Designing a nanobody against a TlpA family reductase

The target is a TlpA family protein disulfide reductase from Gracilimonas, or possibly one domain of it. The site spans loops and neighbouring stretches of helix and strand.

Target sequence: MHRAQKEAPATDFEVTLLSGETFRLSDQKGKVVLMNIWATWCPPCREETPELEELYRKYKNEGYVTLGVSIDEQGESVVRPFMEEFDVTYPMYIDTDGTVMDKYGPTMGIPTTYIIGRKGNMRYFTVGAVTKKELEPRIKELLAEES

Starting nanobody: EVQLLESGGGLVQAGDSLRLSCAASGRTSSLGFMGWFRQAPGKEREFVAAINLKIDITYYADSVKGRFTISRDNAKNTVYLQMNSLKPEDTAIYYCAALGSSTTARSVGDIPIDYWGQGTQVTVSS

Computed backbone of the complex, before any changes:
Amino acid sequence: MHRAQKEAPATDFEVTLLSGETFRLSDQKGKVVLMNIWATWCPPCREETPELEELYRKYKNEGYVTLGVSIDEQGESVVRPFMEEFDVTYPMYIDTDGTVMDKYGPTMGIPTTYIIGRKGNMRYFTVGAVTKKELEPRIKELLAEES
Amino acid sequence: EVQLLESGGGLVQAGDSLRLSCAASGRTSSLGFMGWFRQAPGKEREFVAAINLKIDITYYADSVKGRFTISRDNAKNTVYLQMNSLKPEDTAIYYCAALGSSTTARSVGDIPIDYWGQGTQVTVSS
Repeated sequence: MHRAQKEAPATDFEVTLLSGETFRLSDQKGKVVLMNIWATWCPPCREETPELEELYRKYKNEGYVTLGVSIDEQGESVVRPFMEEFDVTYPMYIDTDGTVMDKYGPTMGIPTTYIIGRKGNMRYFTVGAVTKKELEPRIKELLAEES
Repeated sequence: EVQLLESGGGLVQAGDSLRLSCAASGRTSSLGFMGWFRQAPGKEREFVAAINLKIDITYYADSVKGRFTISRDNAKNTVYLQMNSLKPEDTAIYYCAALGSSTTARSVGDIPIDYWGQGTQVTVSS
């Protein structure tokens, strides 16, 4: 996992989650946000999902949130069954209109993970599947910081 | 369309530094990503370094991390690769590459490059 060198403010966006709730990134200031760019057809994305869900359940009441951003062109017809199969409970958005990806640009591959600190600045990023062992120390570090 | 022009290659000794430049021209506002690949004789083209032009995140291949630095000059639509502590293994043709801002990955590890430069030779003698 790579530390973001500039720690620049993460670009804001507002989207409607699969739950129907509105998610605005700037409303998450004070929380640590993990943004996961993924797809249902991506085997390493499938491998990491149980660990992302475990971390979300463990830390969601301590000022942590996971946002899944699916790039699936087939939309919710493939994402909803995936979430049911893997018991995913964290916020999920499908970026069919490019609201998020136009602002964040193309990735070097998927999955891609961004971790945004309590002040809304980019802190860490990585390309490729992640594990709880890799992520949890970073999440705990950022949760220990003041907003 | 976008055109990419590399410069700065040459012949150097192991341990030396070189700086490559890639000037982009044409519809450059549509770019979201610029970077460098290299190809040694008899080998496949491999990733070296890249910068996401939207959020200023930089990426490096493990073989160059700590030795190479990618940077940009927004005023000139130019990306630089500062290559320090060069090794004979760094000998290759270095290609500038660019990707449109709306391009998304379609497979794991896919880097779907839209534009390639012509390449510039870097030769590192021992």

Every structure and binding outcome here is a model's output, not a measurement. Numbering is sequential along each chain, with no antibody scheme, and residues are the binder's unless assigned to the target.

At the start, F33, F47, Y59 and I111 gather around target M108. CDR2 lies across target Y104, Y114 and F125, while V108 meets target C42 and P44. Each candidate is made from, and compared with, the best design so far: the parent.

1. How does a candidate with F33W, N52K and S101T compare with the parent? Result: Its predicted affinity falls far short. In the parent, F33 in CDR1 rests on target M108, N52 in CDR2 hydrogen-bonds to the backbone of target Y104 and P106, and S101 in CDR3 makes only light contact. The candidate has no reliable pose. Larger side chains may crowd this target loop, but no single mutation can be blamed.

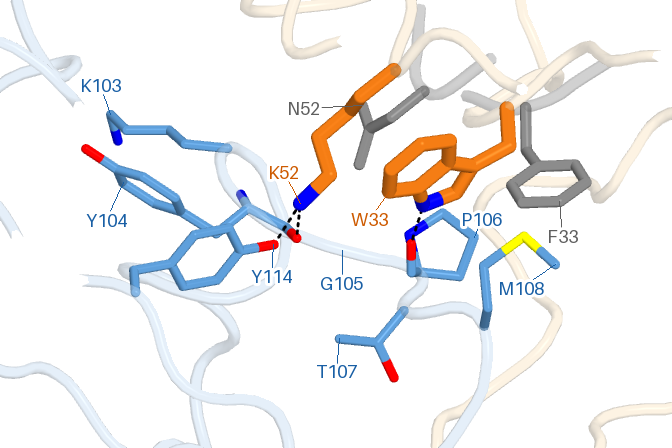
N52K and F33W, with old side chains gray and new ones orange, beside target Y104, P106 and M108 in blue. In every panel, a dashed line is a polar contact in that particular model; the text goes by what most predictions agree on, which may be fewer bonds.

2. What is the binding outcome of I57V with Y59F in CDR2? Result: A large predicted reduction. I57 and Y59 cover target M108, Y114, M122, F125 and V127. Losing just a methyl group and a hydroxyl leaves the binder's placement uncertain, suggesting an exacting fit at one or both positions.

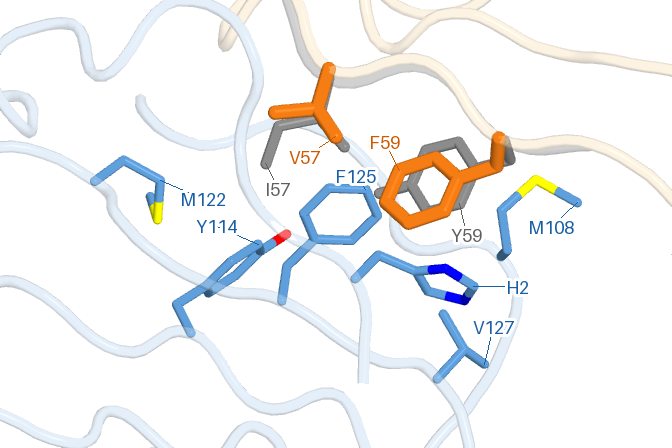
Y59F and I57V, laid onto the parent's pose, near target M108, Y114 and F125.

3. In what direction, if any, do Y59G, L99F and I111V move binding? Result: Sharply downward, by prediction. Y59 and I111 both contact target M108 in the parent, and L99 in CDR3 meets target P106. No convincing complex emerges. Removing the tyrosine ring is a plausible cause, though it is not tested alone.

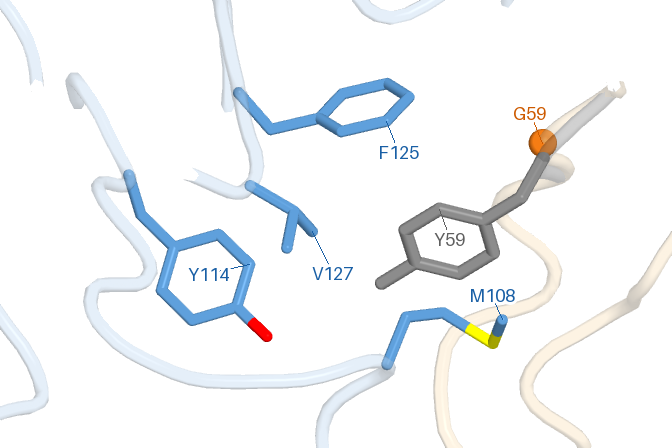
Y59G, laid onto the parent's pose, near target M108, F125 and V127.

4. How does L99V with S101D measure up? Result: It closely matches the parent in predicted affinity, and the parent stays. The shorter V99 lets go of target P106, and D101 remains peripheral. V108 trades target C42 and P44 for target V127, while T104 reaches target I71 and A105 makes a backbone hydrogen bond with target I110. Gains and losses may cancel.

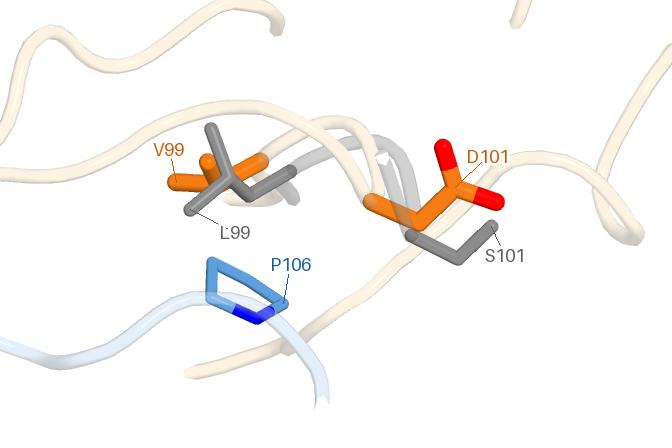
S101D and L99V beside target P106.

5. What comes of G32V, T103S and I111V? Result: A large reduction in predicted binding. G32 in CDR1 and T103 in CDR3 only graze target P106 in the parent, whereas I111 sits against target M108. The candidate cannot be placed reliably. Both candidates containing I111V fare badly, but each carries other mutations.

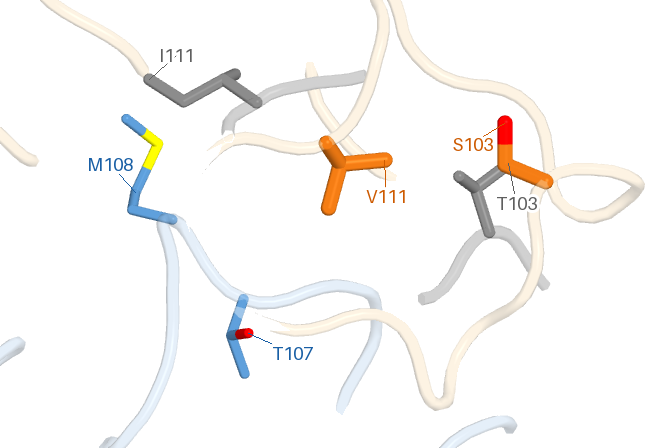
I111V and T103S, laid onto the parent's pose, near target T107 and M108.

6. Which way, if at all, does T104R in CDR3 move binding? Result: Upward in the prediction, and this candidate becomes the parent. Threonine has no lasting contact, while arginine lies against target I71 and forms a salt bridge with target D95. Its long hydrocarbon stem and positive tip seem well matched to a nonpolar residue beside an acidic one.

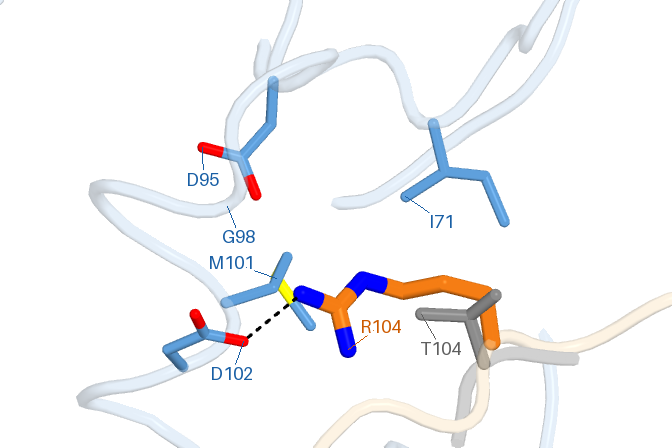
T104R near target I71 and D95.

7. How does N52V with K54V compare with the parent? Result: It falls far short in predicted affinity. N52 hydrogen-bonds to the backbone of target Y104, and K54 lies along target K103, Y104 and G105. Valine has neither asparagine's amide nor lysine's reach, which may be why no dependable pose appears.

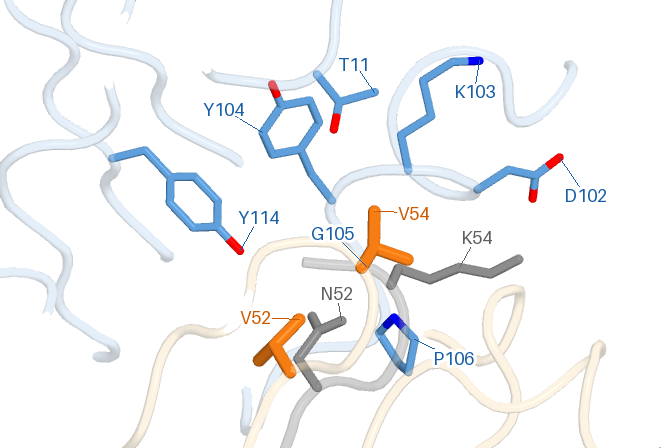
K54V and N52V near target K103, Y104 and G105.

8. What is the outcome of S102V in CDR3? Result: A reduction in predicted binding. Serine and valine both just brush target D102. Elsewhere, R106 gains a salt bridge with target E73, and R104 leaves target I71. A nonpolar group may be a poor neighbour for the aspartate, but the local contacts settle little.

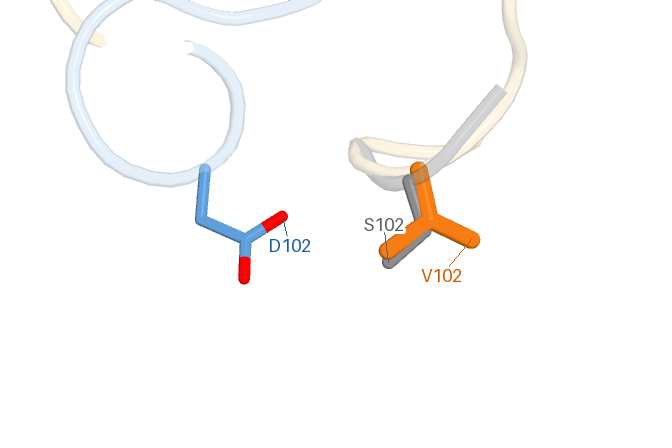
S102V beside target D102.

9. In what direction, if any, do R104D and D110G move binding? Result: Steeply downward in the model, with no trustworthy pose. In the parent, R104 pairs with target D95, while D110 only skims target M108. Putting a negative charge near the target's aspartate probably causes repulsion, although glycine could also loosen CDR3.

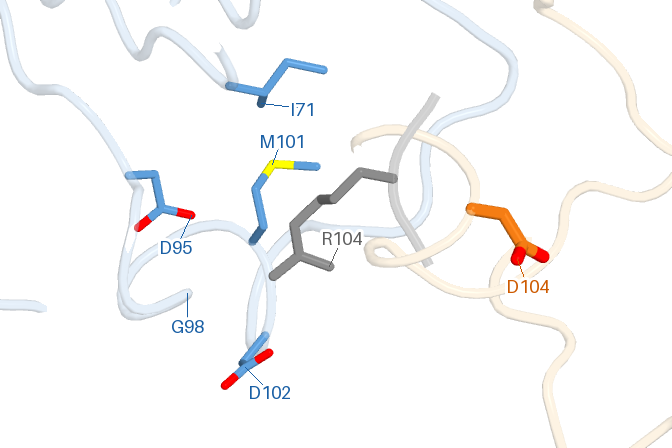
R104D near target I71 and D95.

10. How does F33K stand against the parent? Result: Its predicted affinity falls short. Lysine keeps phenylalanine's contacts with target P106 and M108 and adds hydrogen bonds to the backbone of target P106 and T107. Burying a charge in nonpolar surroundings may cost more than those bonds repay.

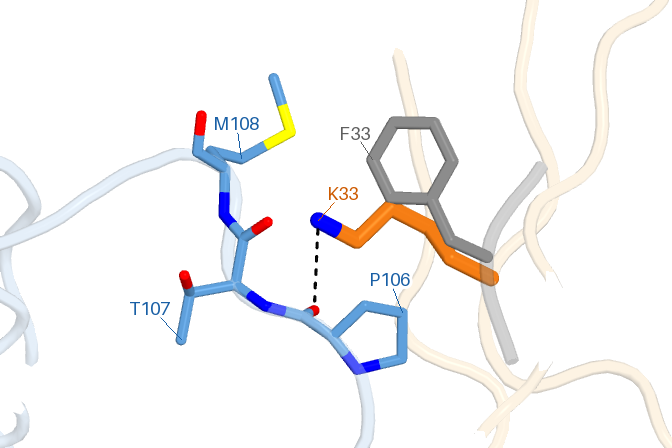
F33K beside target P106, T107 and M108.

11. What does S101P do to binding? Result: A predicted reduction. Serine lightly touches target M101, D102 and P106, and proline holds no steady contact. R104 also loses target I71 and D95, suggesting that proline's restricted backbone reshapes CDR3.

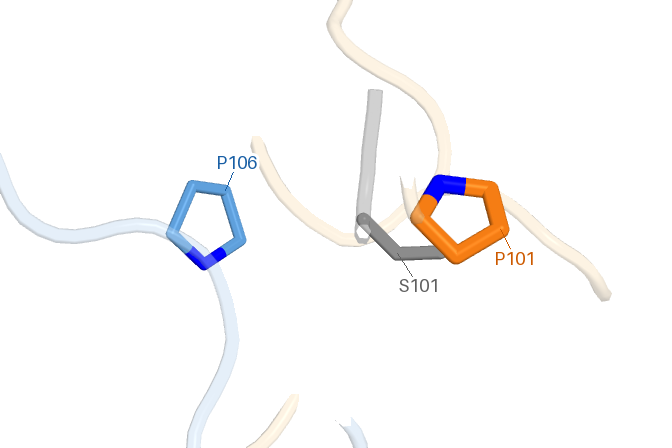
S101P beside target P106.

12. Which way, if at all, do I57W and D110I shift binding? Result: Downward, by prediction. Tryptophan keeps isoleucine's partners and adds target A4 and Y124. The binder's new I110 settles against target M108, I111 makes a backbone hydrogen bond with that methionine, and R106 pairs with target E73. These added contacts do not explain the decline.

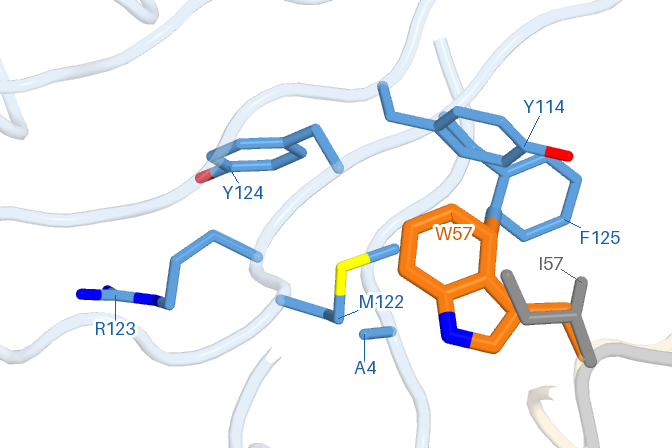
I57W near target A4, Y114, M122, Y124 and F125.

13. How does S107T in CDR3 compare? Result: It closely matches the parent's predicted affinity and is not kept. Either side chain only grazes target W41, so the extra methyl seems to have little to do. R106 gains a salt bridge with target E73 without evident benefit.

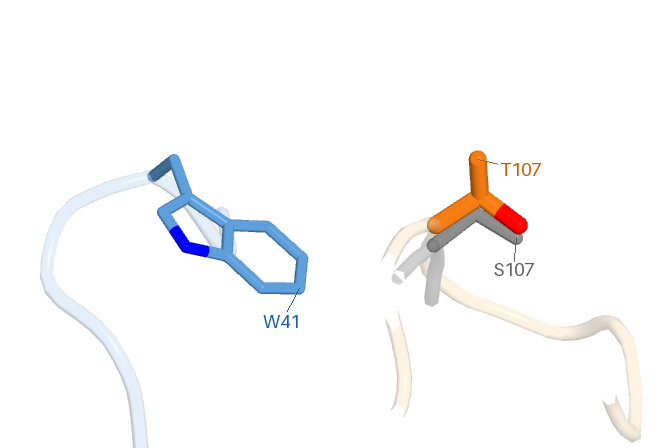
S107T beside target W41.

14. What is the binding outcome of F33L with S102R? Result: A predicted improvement, giving a new parent. Leucine keeps target M108 but releases target P106, and arginine turns a faint contact with target D102 into a salt bridge. T58 hydrogen-bonds to target Q5, R106 makes a backbone bond with target I110, and V108 exchanges target C42 for target V127. R104 loses target I71 and D95. The new charge pair is an appealing explanation, but neither mutation is isolated.

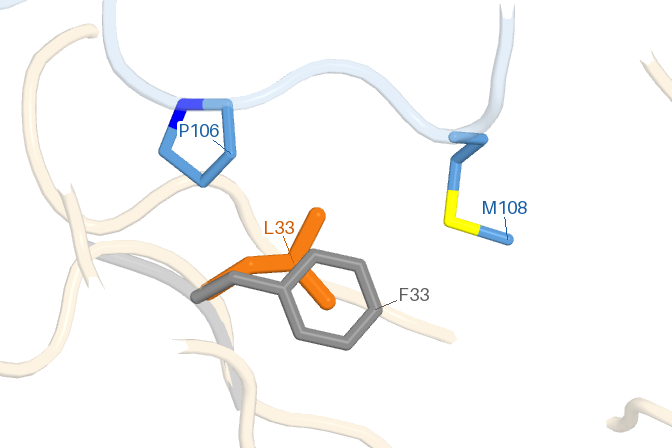
F33L beside target P106 and M108.

15. In what direction, if any, do G32N and V108I move binding? Result: Far downward in the prediction. The parent's V108 contacts target G109 and V127 and shares a backbone hydrogen bond with target I110; isoleucine rests on target P44 instead. N32 bonds to the backbone of target D102 and G105, but N52 and K54 lose contacts along the same stretch. Extra bulk at either position may displace the binder.

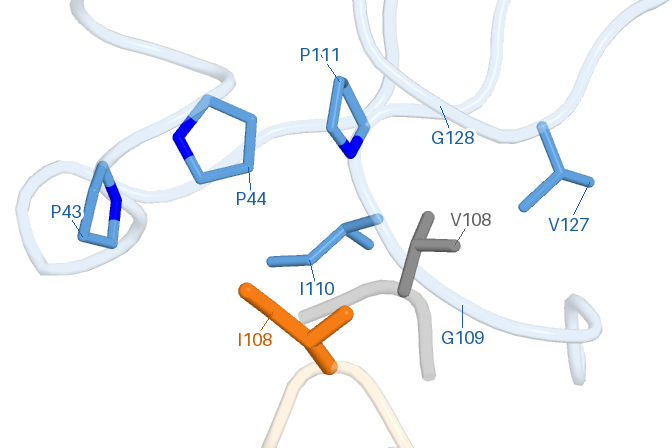
V108I near target P44, G109, I110 and V127.

16. How does a candidate with I55V, R102H and R104Y fare against the parent? Result: It falls short in predicted affinity. V55 in CDR2 trades target Y114 for target M122. Histidine offers target D102 a hydrogen bond in place of a salt bridge. R104, by now paired with target E73, gives way to a tyrosine against target W41 and I71. Losing the charge pairs may outweigh the new packing and CDR3's added backbone bonds with target T107.

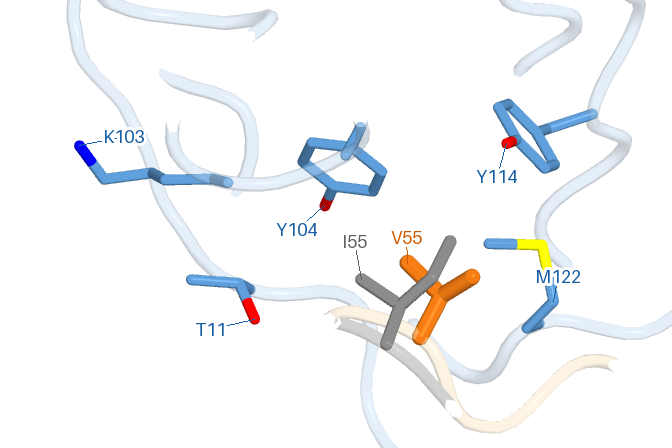
I55V near target Y104, Y114 and M122.

17. What comes of T58P, L99I and R104N? Result: A reduction in predicted binding. Proline in CDR2 gives up the hydrogen bond to target Q5, while I99 still meets target P106. Asparagine touches target I71 but cannot keep the salt bridge with target E73, and R106 loses its backbone bond with target I110. Any of these polar losses could contribute.

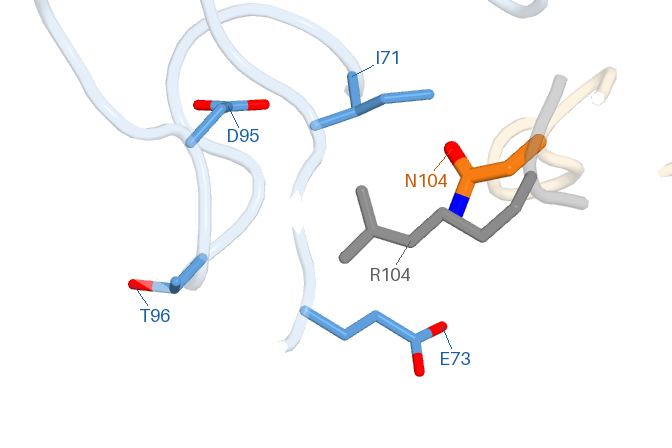
R104N near target I71, E73 and D95.

18. Which way, if at all, do L99G, G100R and A105P in CDR3 move binding? Result: Upward in the model, and all three are kept. G99 retains only a trace of leucine's contact with target P106, which R100 merely brushes, as glycine does in the parent. Position 105 moves from target G109 to target I71 and I110. L33 regains target P106, and K54 and S101 engage target D102, though K54 and I57 shed some packing. Proline may brace the loop against the two isoleucines, but the credit belongs to the set.

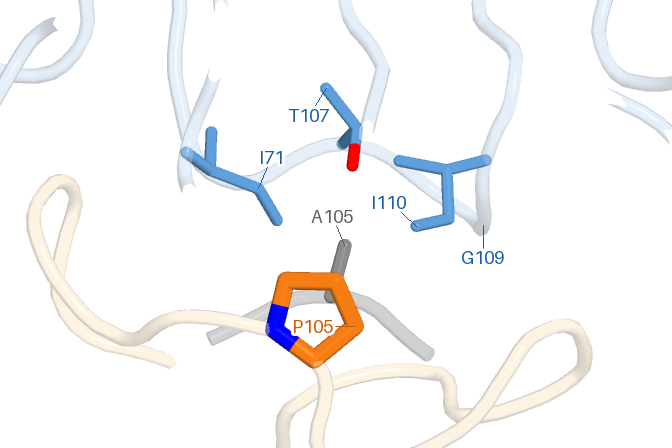
A105P near target I71, G109 and I110.

Candidate 18 is the best design overall and is predicted to bind far better than the start, with a confidently modelled interface. It carries F33L, L99G, G100R, S102R, T104R and A105P.

Final sequence: EVQLLESGGGLVQAGDSLRLSCAASGRTSSLGLMGWFRQAPGKEREFVAAINLKIDITYYADSVKGRFTISRDNAKNTVYLQMNSLKPEDTAIYYCAAGRSRTRPRSVGDIPIDYWGQGTQVTVSS

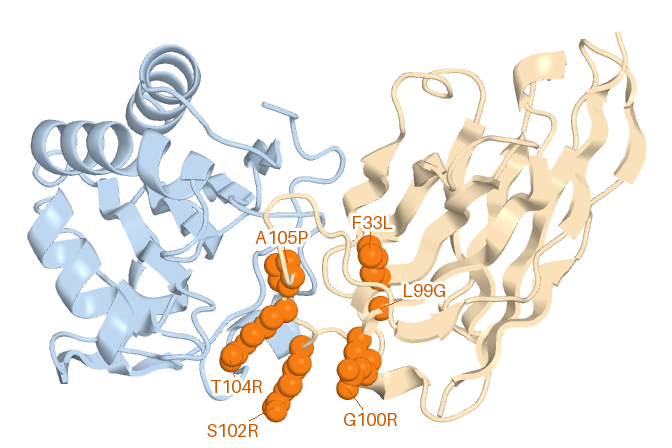
The final complex, with the target pale blue, the binder pale orange and side chains that differ from the start as orange spheres.

So what does this target want? The predictions favor a largely nonpolar cradle for target M108, built from L33, F47, A50, Y59 and I111, with L33 and P112 against target P106. Next to it, I55, I57 and Y59 cover the target's aromatic Y104, Y114 and F125, while polar N52 and K54 bond to its backbone.

In CDR3, they favor long, positive side chains facing the acidic surface: R102 pairs with target D102, and R104 lies on target I71 and E73 while bonding to the backbone of target D95 and T96. Only T104R shows its benefit in isolation. Compact, nonpolar P105 and V108 complete the interface, meeting target I71 and I110, and target C42 and P44, respectively.

The predictions disfavor lysine at 33, proline at 101 and valine at 102. Less specifically, they disfavor combinations that alter the CDR2 contacts, replace R104, enlarge G32 and V108, or shorten I111. Extra contacts alone are a poor guide to predicted binding.